Researcher: The target is a galactosyldiacylglycerol synthase from the Terrabacteria group, possibly just one domain: MVQLFDAASGASLGSISEEQLQFMLDQLEEEAAGDQDYYVNRATLEYFAEQGADPALLELLRRALGEREEMDLRWSR

The starting antibody Fv, numbered sequentially along each chain, is: VH: QVQLQQPGTELVNPGASLKMSCKTSGYSFSFGMMHWVKQTPGQGLEWIGAINVFDGDTSYSQKFKGKATLTTDTSSSTAYMQLSSLTSEDSAVYYCARPFKINKDYWGQGTSVTVSS VL: QIVLTQSPSSLAVSVGEKVTLSCKSSQSLYSSKLGQNLLAWYQQKSGRSPKLLLHWASTRASGVPDRFTGSGSGTDFTLTISSVKAEDLAVYYCQQYLNKIYTFGGGTKLEIK

A model of the two together, with the target as the first chain:
């Protein structure tokens, strides 16, 4: 399992599978380079939905974003 | 490694239906999109449609509505396309494709369908 | 549905020459939500499945040589091969993925002298 964090606050957002992480990284065009923050916004989540993202991943990300327009994510194993 | 396995050839009679498979391996077949593409010699690539593996929601090209039906079976990690009322115009190579990410996608090797005339 | 028109339909060039392929869309492919043009380029060699070259109009897919570059926005897009190699013999397709309904262009056949 992979743990997600809000990069700004350090808050835990919950855990995701390796496959859910890989899906997200693939859509963001991030090369695995260690401790970089991963930017997402409302449009990013809509794009994930259009690309068939796991509903559990989408629910977690939407809840984490809440009323905000954008957030930075960090993950660790 | 991610693989999409399709039967190599299908020979079918005019007027019949054909259900072809795309068996996936090397990843979890529980979410994502599966796309289907037709290629006729001299006509290039035509997008048929896509299916959301999780909820079965489908999108079709207008040309293929009523011709193609997309389904999945998660227990066997397999996507299916059924073509109905086959004619010689349906003779083509049919690909399944899985965009795992936008800058890297996976394609089956294609099923060559021949509708005997 | 969005129509993609590719030109030329075919061309033949010598190794080392620069090649420019055009793809024109019947409507804008720019997504203001993503800040990107939702256009991809594919290469298909004879007897093979298509291979992704570029997405978001100009971003090279993993493992694609830097001699392949994409440009353009909105409705007009270009694939450029800066110095053609013999292995670049293929048909090149553009494809749009704006919204849930995808389409391909008719393709451009590149031949090597």
């Amino acid at each position: 399992m992979v743990q997600l964090f809000d990069a700004a606050s350090g808050a835990s957002l919950g855990s995701i599978s390796e496959e859910q992480l890989q899906f997200m990284l693939d859509q963001l065009e991030e090369e695995a380079a260690g401790d970089q923050d991963y930017y997402v916004n409302r449009a990013t989540l809509e794009y994930f939905a259009e690309q068939g993202a796991d509903p559990a991943l989408l629910e977690l990300l939407r809840r984490a974003l809440g009323e905000r327009e954008e957030m930075d994510l960090r993950w660790s194993r | 490694q991610v693989q999409l396995q399709q039967p190599g050839t299908e020979l079918v009679n005019p007027g019949a239906s054909l259900k072809m498979s795309c068996k996936t391996s090397g990843y979890s077949f529980s979410f994502g999109m599966m796309h289907w593409v037709k290629q006729t010699p001299g006509q290039g690539l035509e997008w048929i449609g896509a299916i959301n593996v999780f909820d079965g929601d489908t999108s079709y090209s207008q040309k293929f509505k009523g011709k193609a039906t997309l389904t999945t079976d998660t227990s066997s990690s397999t996507a299916y396309m059924q073509l109905s009322s086959l004619t010689s115009e349906d003779s083509a190579v049919y690909y399944c494709a899985r965009p795992f990410k936008i800058n890297k996608d996976y394609w089956g090797q294609g099923t060559s369908v021949t509708v005997s005339s | 549905q969005i129509v993609l028109t590719q030109s030329p339909s075919s061309l033949a060039v010598s190794v080392g020459e620069k090649v420019t392929l055009s793809c024109k869309s019947s409507q804008s492919l720019y997504s203001s939500k993503l800040g990107q043009n939702l256009l991809a380029w594919y290469q298909q060699k004879s007897g093979r499945s298509p291979k992704l070259l570029l997405h978001w109009a100009s971003t090279r897919a993993s493992g694609v040589p830097d001699r392949f570059t994409g440009s353009g926005s909105g409705t007009d897009f270009t694939l450029t091969i800066s110095s053609v190699k013999a292995e670049d013999l293929a048909v090149y397709y553009c494809q749009q993925y704006l919204n849930k309904i995808y389409t391909f262009g008719g393709g451009t056949k590149l031949e090597i002298k």

Where is the site?

Modeller: It spans helical and loop residues around target Glu19 to Glu31 and Asn41 to Pro55, a surface rich in acidic side chains. The starting antibody has no reliable placement there. Every structure and outcome here is computed, not measured.

Researcher: What about light threonine 59 to isoleucine with light tyrosine 102 to alanine?

Modeller: This candidate is predicted to destabilize the complex. Neither version docks convincingly, so contacts cannot explain why.

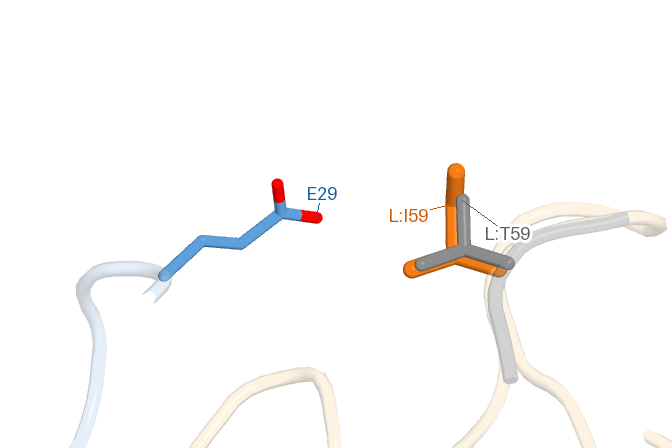
Light threonine 59 to isoleucine, overlaid near target Glu29, with old side chains gray, new ones orange and target residues blue. These views use one predicted model apiece and draw its polar contacts as dashes; some don't hold up in repeat predictions, and the text doesn't count them.

Researcher: And heavy tyrosine 27 to aspartate with heavy phenylalanine 31 to proline?

Modeller: Destabilization is predicted again. Two aromatic rings leave CDR-H1, but the placement remains too uncertain to interpret.

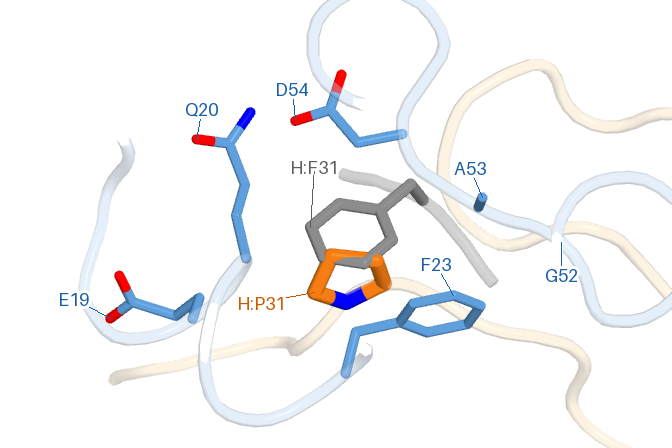
Heavy phenylalanine 31 to proline, with target Glu19, Phe23 and Asp54.

Researcher: Heavy lysine 101 to tyrosine with heavy isoleucine 102 to leucine?

Modeller: These changes are predicted to stabilize the complex, and they enter the parent sequence. A credible pose appears. In CDR-H3, Tyr101 lies against target Glu19 and hydrogen-bonds to it, while Leu102 rests on target Gln22 and makes a backbone hydrogen bond to Asp26. Their separate contributions are unknown.

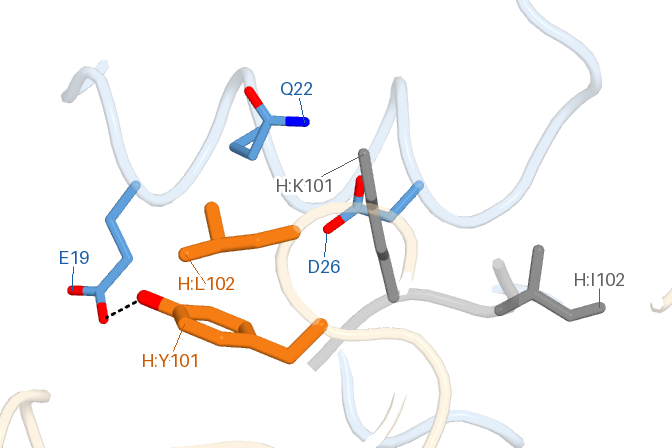
Heavy lysine 101 to tyrosine and isoleucine 102 to leucine, overlaid beside target Glu19, Gln22 and Asp26.

Researcher: Heavy glycine 32 to asparagine with heavy tyrosine 101 to alanine?

Modeller: The prediction is strong destabilization, with no dependable pose left. Heavy Gly32 bonds backbone to backbone with target Gly52, a close approach that may leave no room for a side chain. Alanine also lacks the ring and hydroxyl that meet target Glu19, so either change could be responsible.

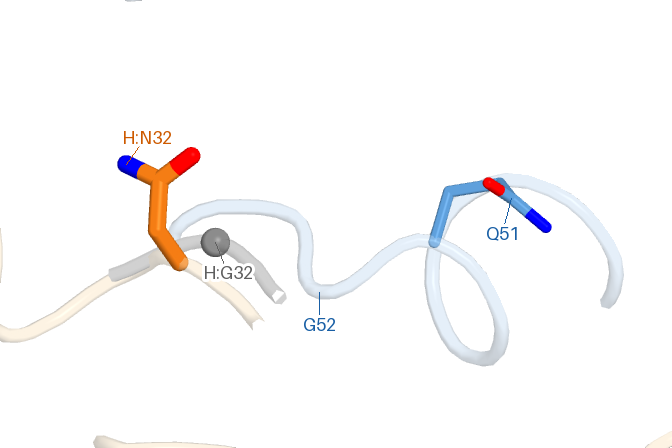
Heavy glycine 32 to asparagine, laid onto the parent's pose near target Gln51 and Gly52.

Researcher: Heavy leucine 102 to asparagine with heavy asparagine 103 to aspartate?

Modeller: Predicted stability is about unchanged, so the parent sequence stays. Both positions keep their backbone bonds to target Asp26, which may explain the tolerance. Packing on target Gln22 disappears, as does that of light Lys100 on target Glu50, and heavy Asp103 puts like charge near Asp26.

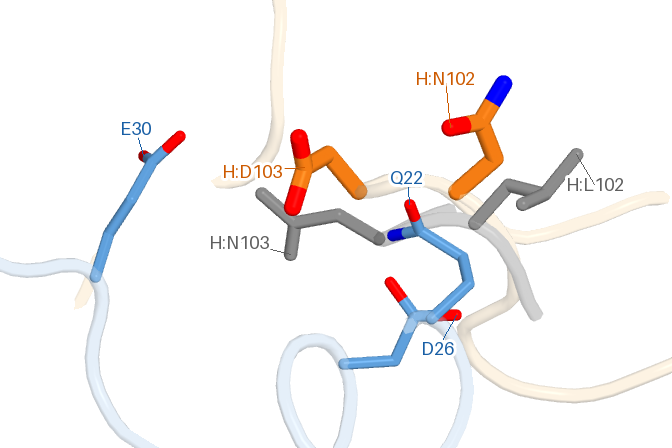
Heavy leucine 102 to asparagine and asparagine 103 to aspartate, with target Gln22, Asp26 and Glu30.

Researcher: Heavy asparagine 103 to glutamine with light glutamine 36 to lysine?

Modeller: The pair is predicted to stabilize the complex and is carried forward. Heavy Gln103 preserves the backbone bond to target Asp26. Light position 36, previously without a steady partner, forms a salt bridge with target Glu29, a plausible benefit on an acidic surface. Light Tyr97 also gains target Tyr47, while light Trp56 leaves target Gln27 and Leu28.

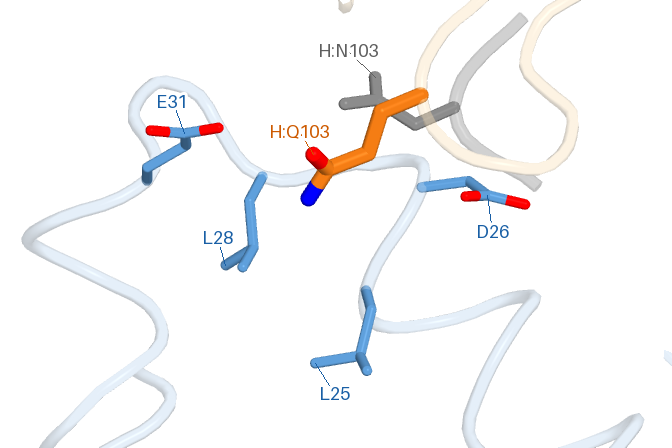
Heavy asparagine 103 to glutamine, with target Leu25, Asp26 and Glu31.

Researcher: Heavy phenylalanine 31 to glycine alone?

Modeller: That is predicted to destabilize the complex sharply. The ring covers target Glu19, Phe23, Ala53 and Asp54, whereas glycine only grazes target Gly52. Heavy Phe54 picks up target Gly52 through Asp54, apparently without making up for the lost ring.

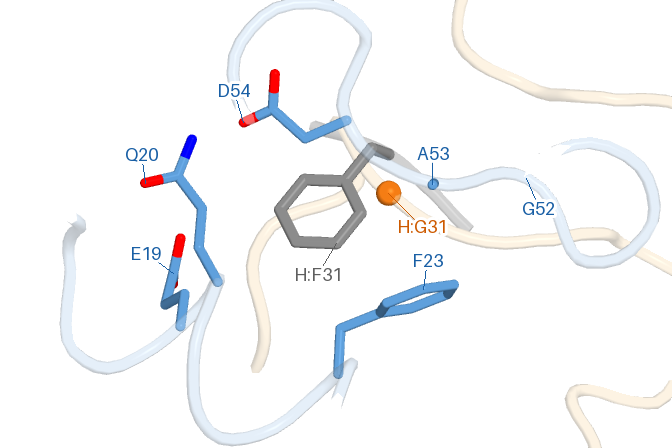
Heavy phenylalanine 31 to glycine, with target Glu19, Phe23, Ala53 and Asp54.

Researcher: Heavy glutamine 103 to phenylalanine?

Modeller: Stabilization is predicted, and Phe103 joins the parent sequence. The backbone bond to target Asp26 persists, and the ring adds packing against Leu25, Asp26 and Glu29. Light Trp56 regains target Leu28. The added coverage seems to outweigh losing the salt bridge from light Lys36.

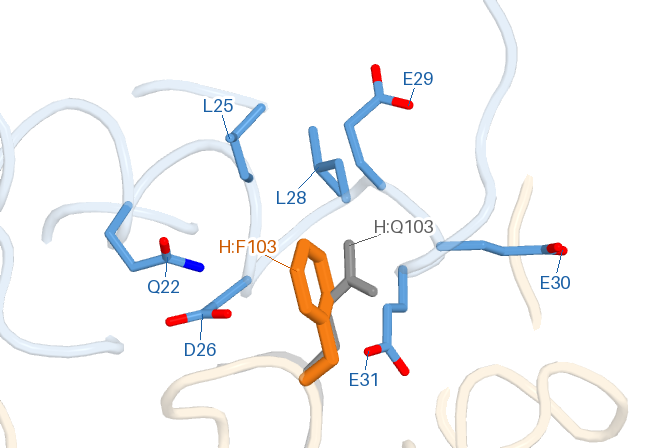
Heavy glutamine 103 to phenylalanine, with target Leu25, Asp26 and Glu29.

Researcher: Light lysine 100 to arginine?

Modeller: The complex is predicted to be about as stable, and lysine stays. Both long, positive side chains lie against target Glu50 from CDR-L3, so they appear interchangeable.

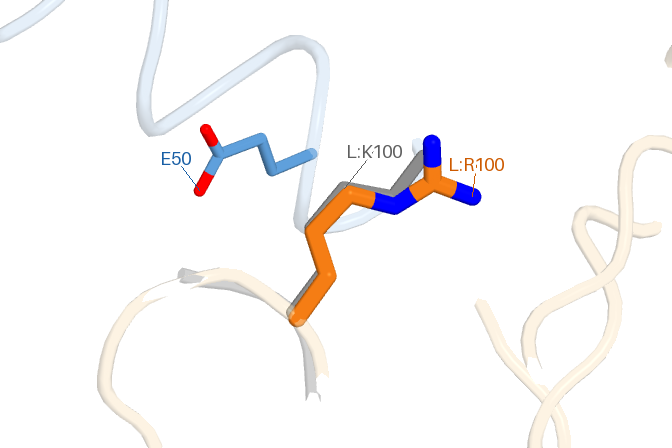
Light lysine 100 to arginine, beside target Glu50.

Researcher: Heavy asparagine 52 to serine with heavy tyrosine 101 to glycine?

Modeller: A large destabilization is predicted. Both original residues make only glancing contact in this parent, heavy Asn52 with target Ala49 and Gly52, and heavy Tyr101 with target Gln22 and Asp26. Yet heavy Leu102 and Phe103 lose their backbone bonds to Asp26. Glycine may loosen CDR-H3, though the serine could contribute.

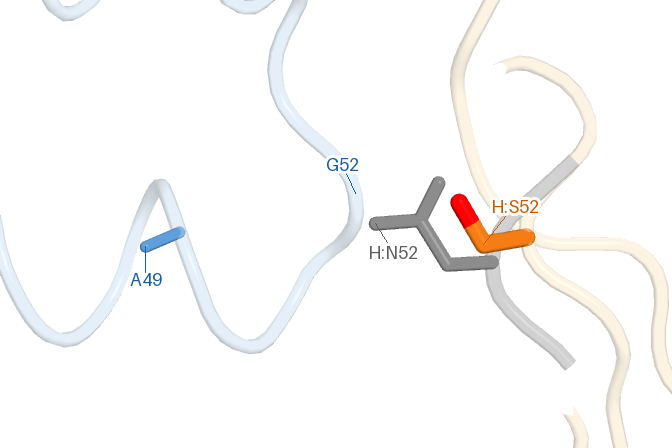
Heavy asparagine 52 to serine, with target Ala49 and Gly52.

Researcher: Heavy tyrosine 101 to arginine with heavy leucine 102 to glycine?

Modeller: This candidate is predicted to destabilize the complex severely. Arginine merely skims the target around Asp26 and Tyr47, and glycine gives up the Gln22 packing and the Asp26 bond. Heavy Phe103 loses its Asp26 bond too, and light Lys33 its bond to target Asn41. The salt bridge from light Lys36 returns, seemingly to little avail.

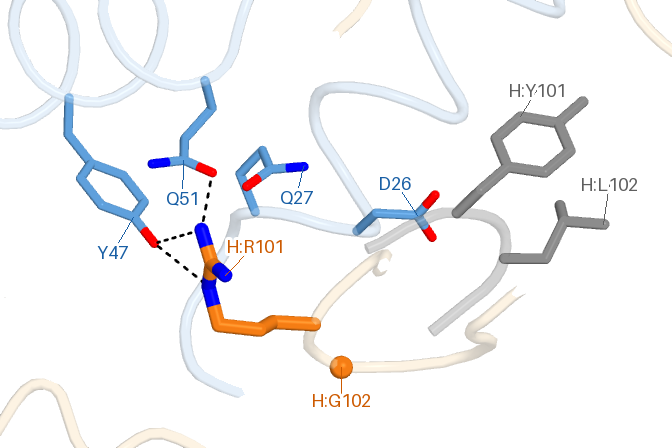
Heavy tyrosine 101 to arginine and leucine 102 to glycine, overlaid near target Asp26, Gln27, Tyr47 and Gln51.

Researcher: Heavy phenylalanine 100 to glutamate with light lysine 33 to arginine?

Modeller: Together they are predicted to destabilize the complex greatly. Heavy Phe100 sits loosely by target Asp26, Gln27, Tyr47 and Gln51, and glutamate there may be repelled by Asp26. Light Arg33 gains salt bridges to target Glu46 and Glu50 but loses the backbone bond to Asn41.

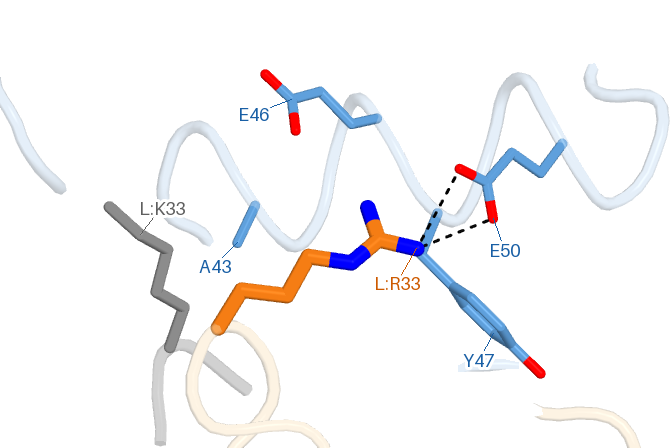
Light lysine 33 to arginine, with target Ala43, Glu46 and Glu50.

Researcher: Heavy glycine 32 to lysine with light tyrosine 97 to tryptophan?

Modeller: Major destabilization is predicted, and the pose becomes unreliable. Crowding at the backbone bond between heavy Gly32 and target Gly52 would fit both this and the asparagine result. Still, light Tyr97 brushes target Tyr47, and a bulkier ring might interfere there.

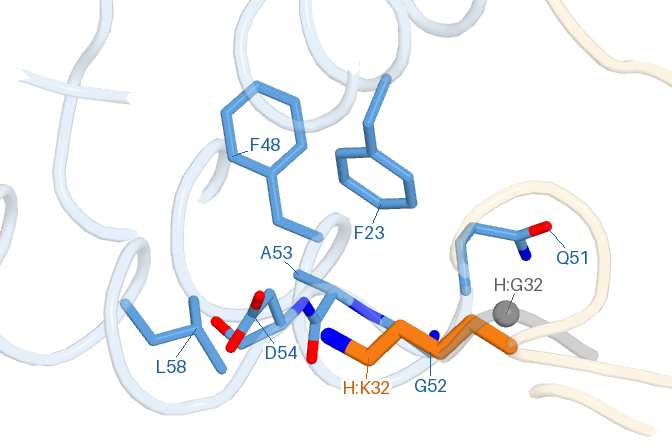
Heavy glycine 32 to lysine, laid onto the parent's pose near target Gln51, Gly52 and Ala53.

Researcher: Heavy phenylalanine 100 to lysine with light lysine 33 to valine?

Modeller: These are predicted to destabilize the complex. Heavy Lys100 gains a hydrogen bond to target Tyr47. Light Val33 still touches target Ala43 but lacks the Asn41 bond, and light Leu34 slips off Ala43, so a weakened CDR-L1 may be the cost.

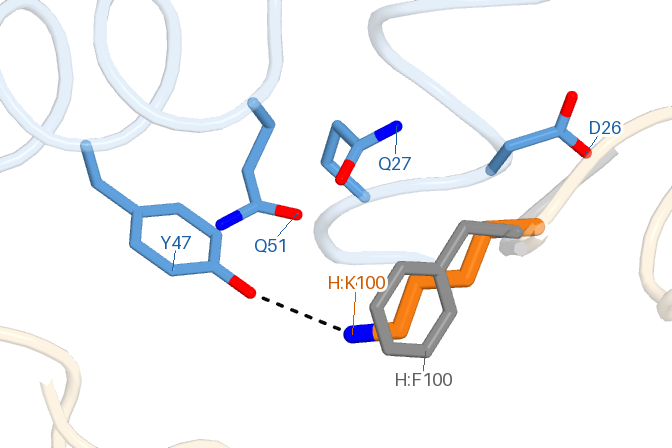
Heavy phenylalanine 100 to lysine, with target Asp26, Gln27, Tyr47 and Gln51.

Researcher: Heavy phenylalanine 100 to isoleucine with light leucine 38 to proline?

Modeller: The pair is predicted to stabilize the complex, and both changes are kept. Heavy Ile100 settles against target Asp26, where the ring made only slight contact. Light Pro38 gives up leucine's packing on target Tyr47. A snugger isoleucine could explain the gain, though proline may also shape CDR-L1.

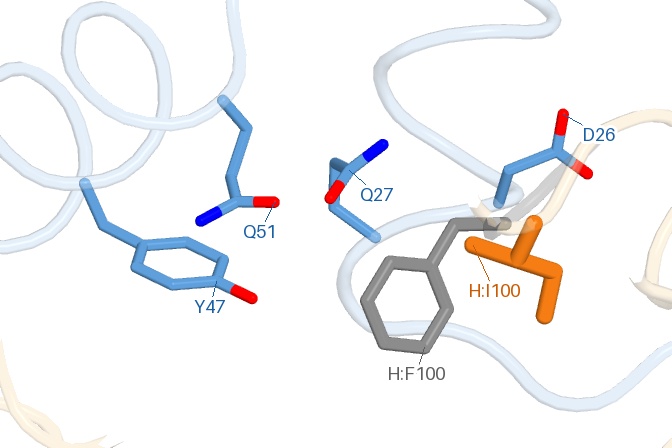
Heavy phenylalanine 100 to isoleucine, with target Asp26, Gln27, Tyr47 and Gln51.

Researcher: Which design is best overall?

Modeller: That last candidate, with a confidently modelled complex predicted to be far more stable than the start: VH: QVQLQQPGTELVNPGASLKMSCKTSGYSFSFGMMHWVKQTPGQGLEWIGAINVFDGDTSYSQKFKGKATLTTDTSSSTAYMQLSSLTSEDSAVYYCARPIYLFKDYWGQGTSVTVSS VL: QIVLTQSPSSLAVSVGEKVTLSCKSSQSLYSSKLGKNPLAWYQQKSGRSPKLLLHWASTRASGVPDRFTGSGSGTDFTLTISSVKAEDLAVYYCQQYLNKIYTFGGGTKLEIK

It carries heavy Ile100, Tyr101, Leu102 and Phe103, plus light Lys36 and Pro38.

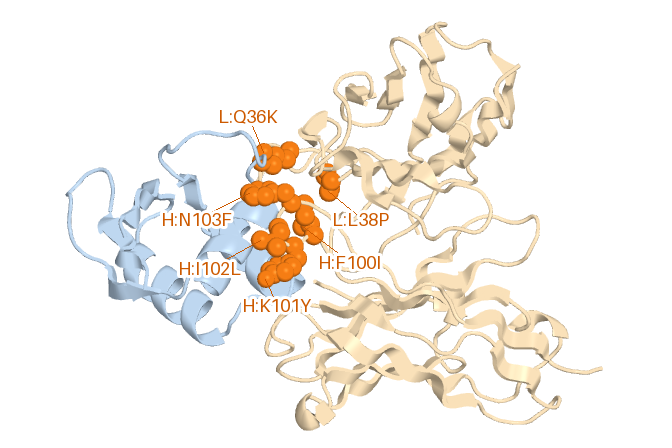
The final complex, target pale blue and binder pale orange, with side chains differing from the start as orange spheres.

Researcher: What does this target want from a binder?

Modeller: The predictions favor aromatic rings at heavy 31, against target Phe23, and heavy 103, along target Leu25 to Glu31, each supported by a single change. They also favor backbone bonds from heavy 102 and 103 to target Asp26. Paired changes suggest glycine at heavy 32, a compact hydrophobic residue at heavy 100, tyrosine at heavy 101 and lysine at light 33.

Light Leu34 and Trp56 cover target Tyr47, light Tyr102 hydrogen-bonds to target Gln51, and light 100 accepts lysine or arginine beside target Glu50. The predictions argue against stripping the ring from heavy 31, enlarging heavy 32, putting glycine at heavy 101 or 102, or trading backbone bonds and packing for salt bridges, however acidic the surface.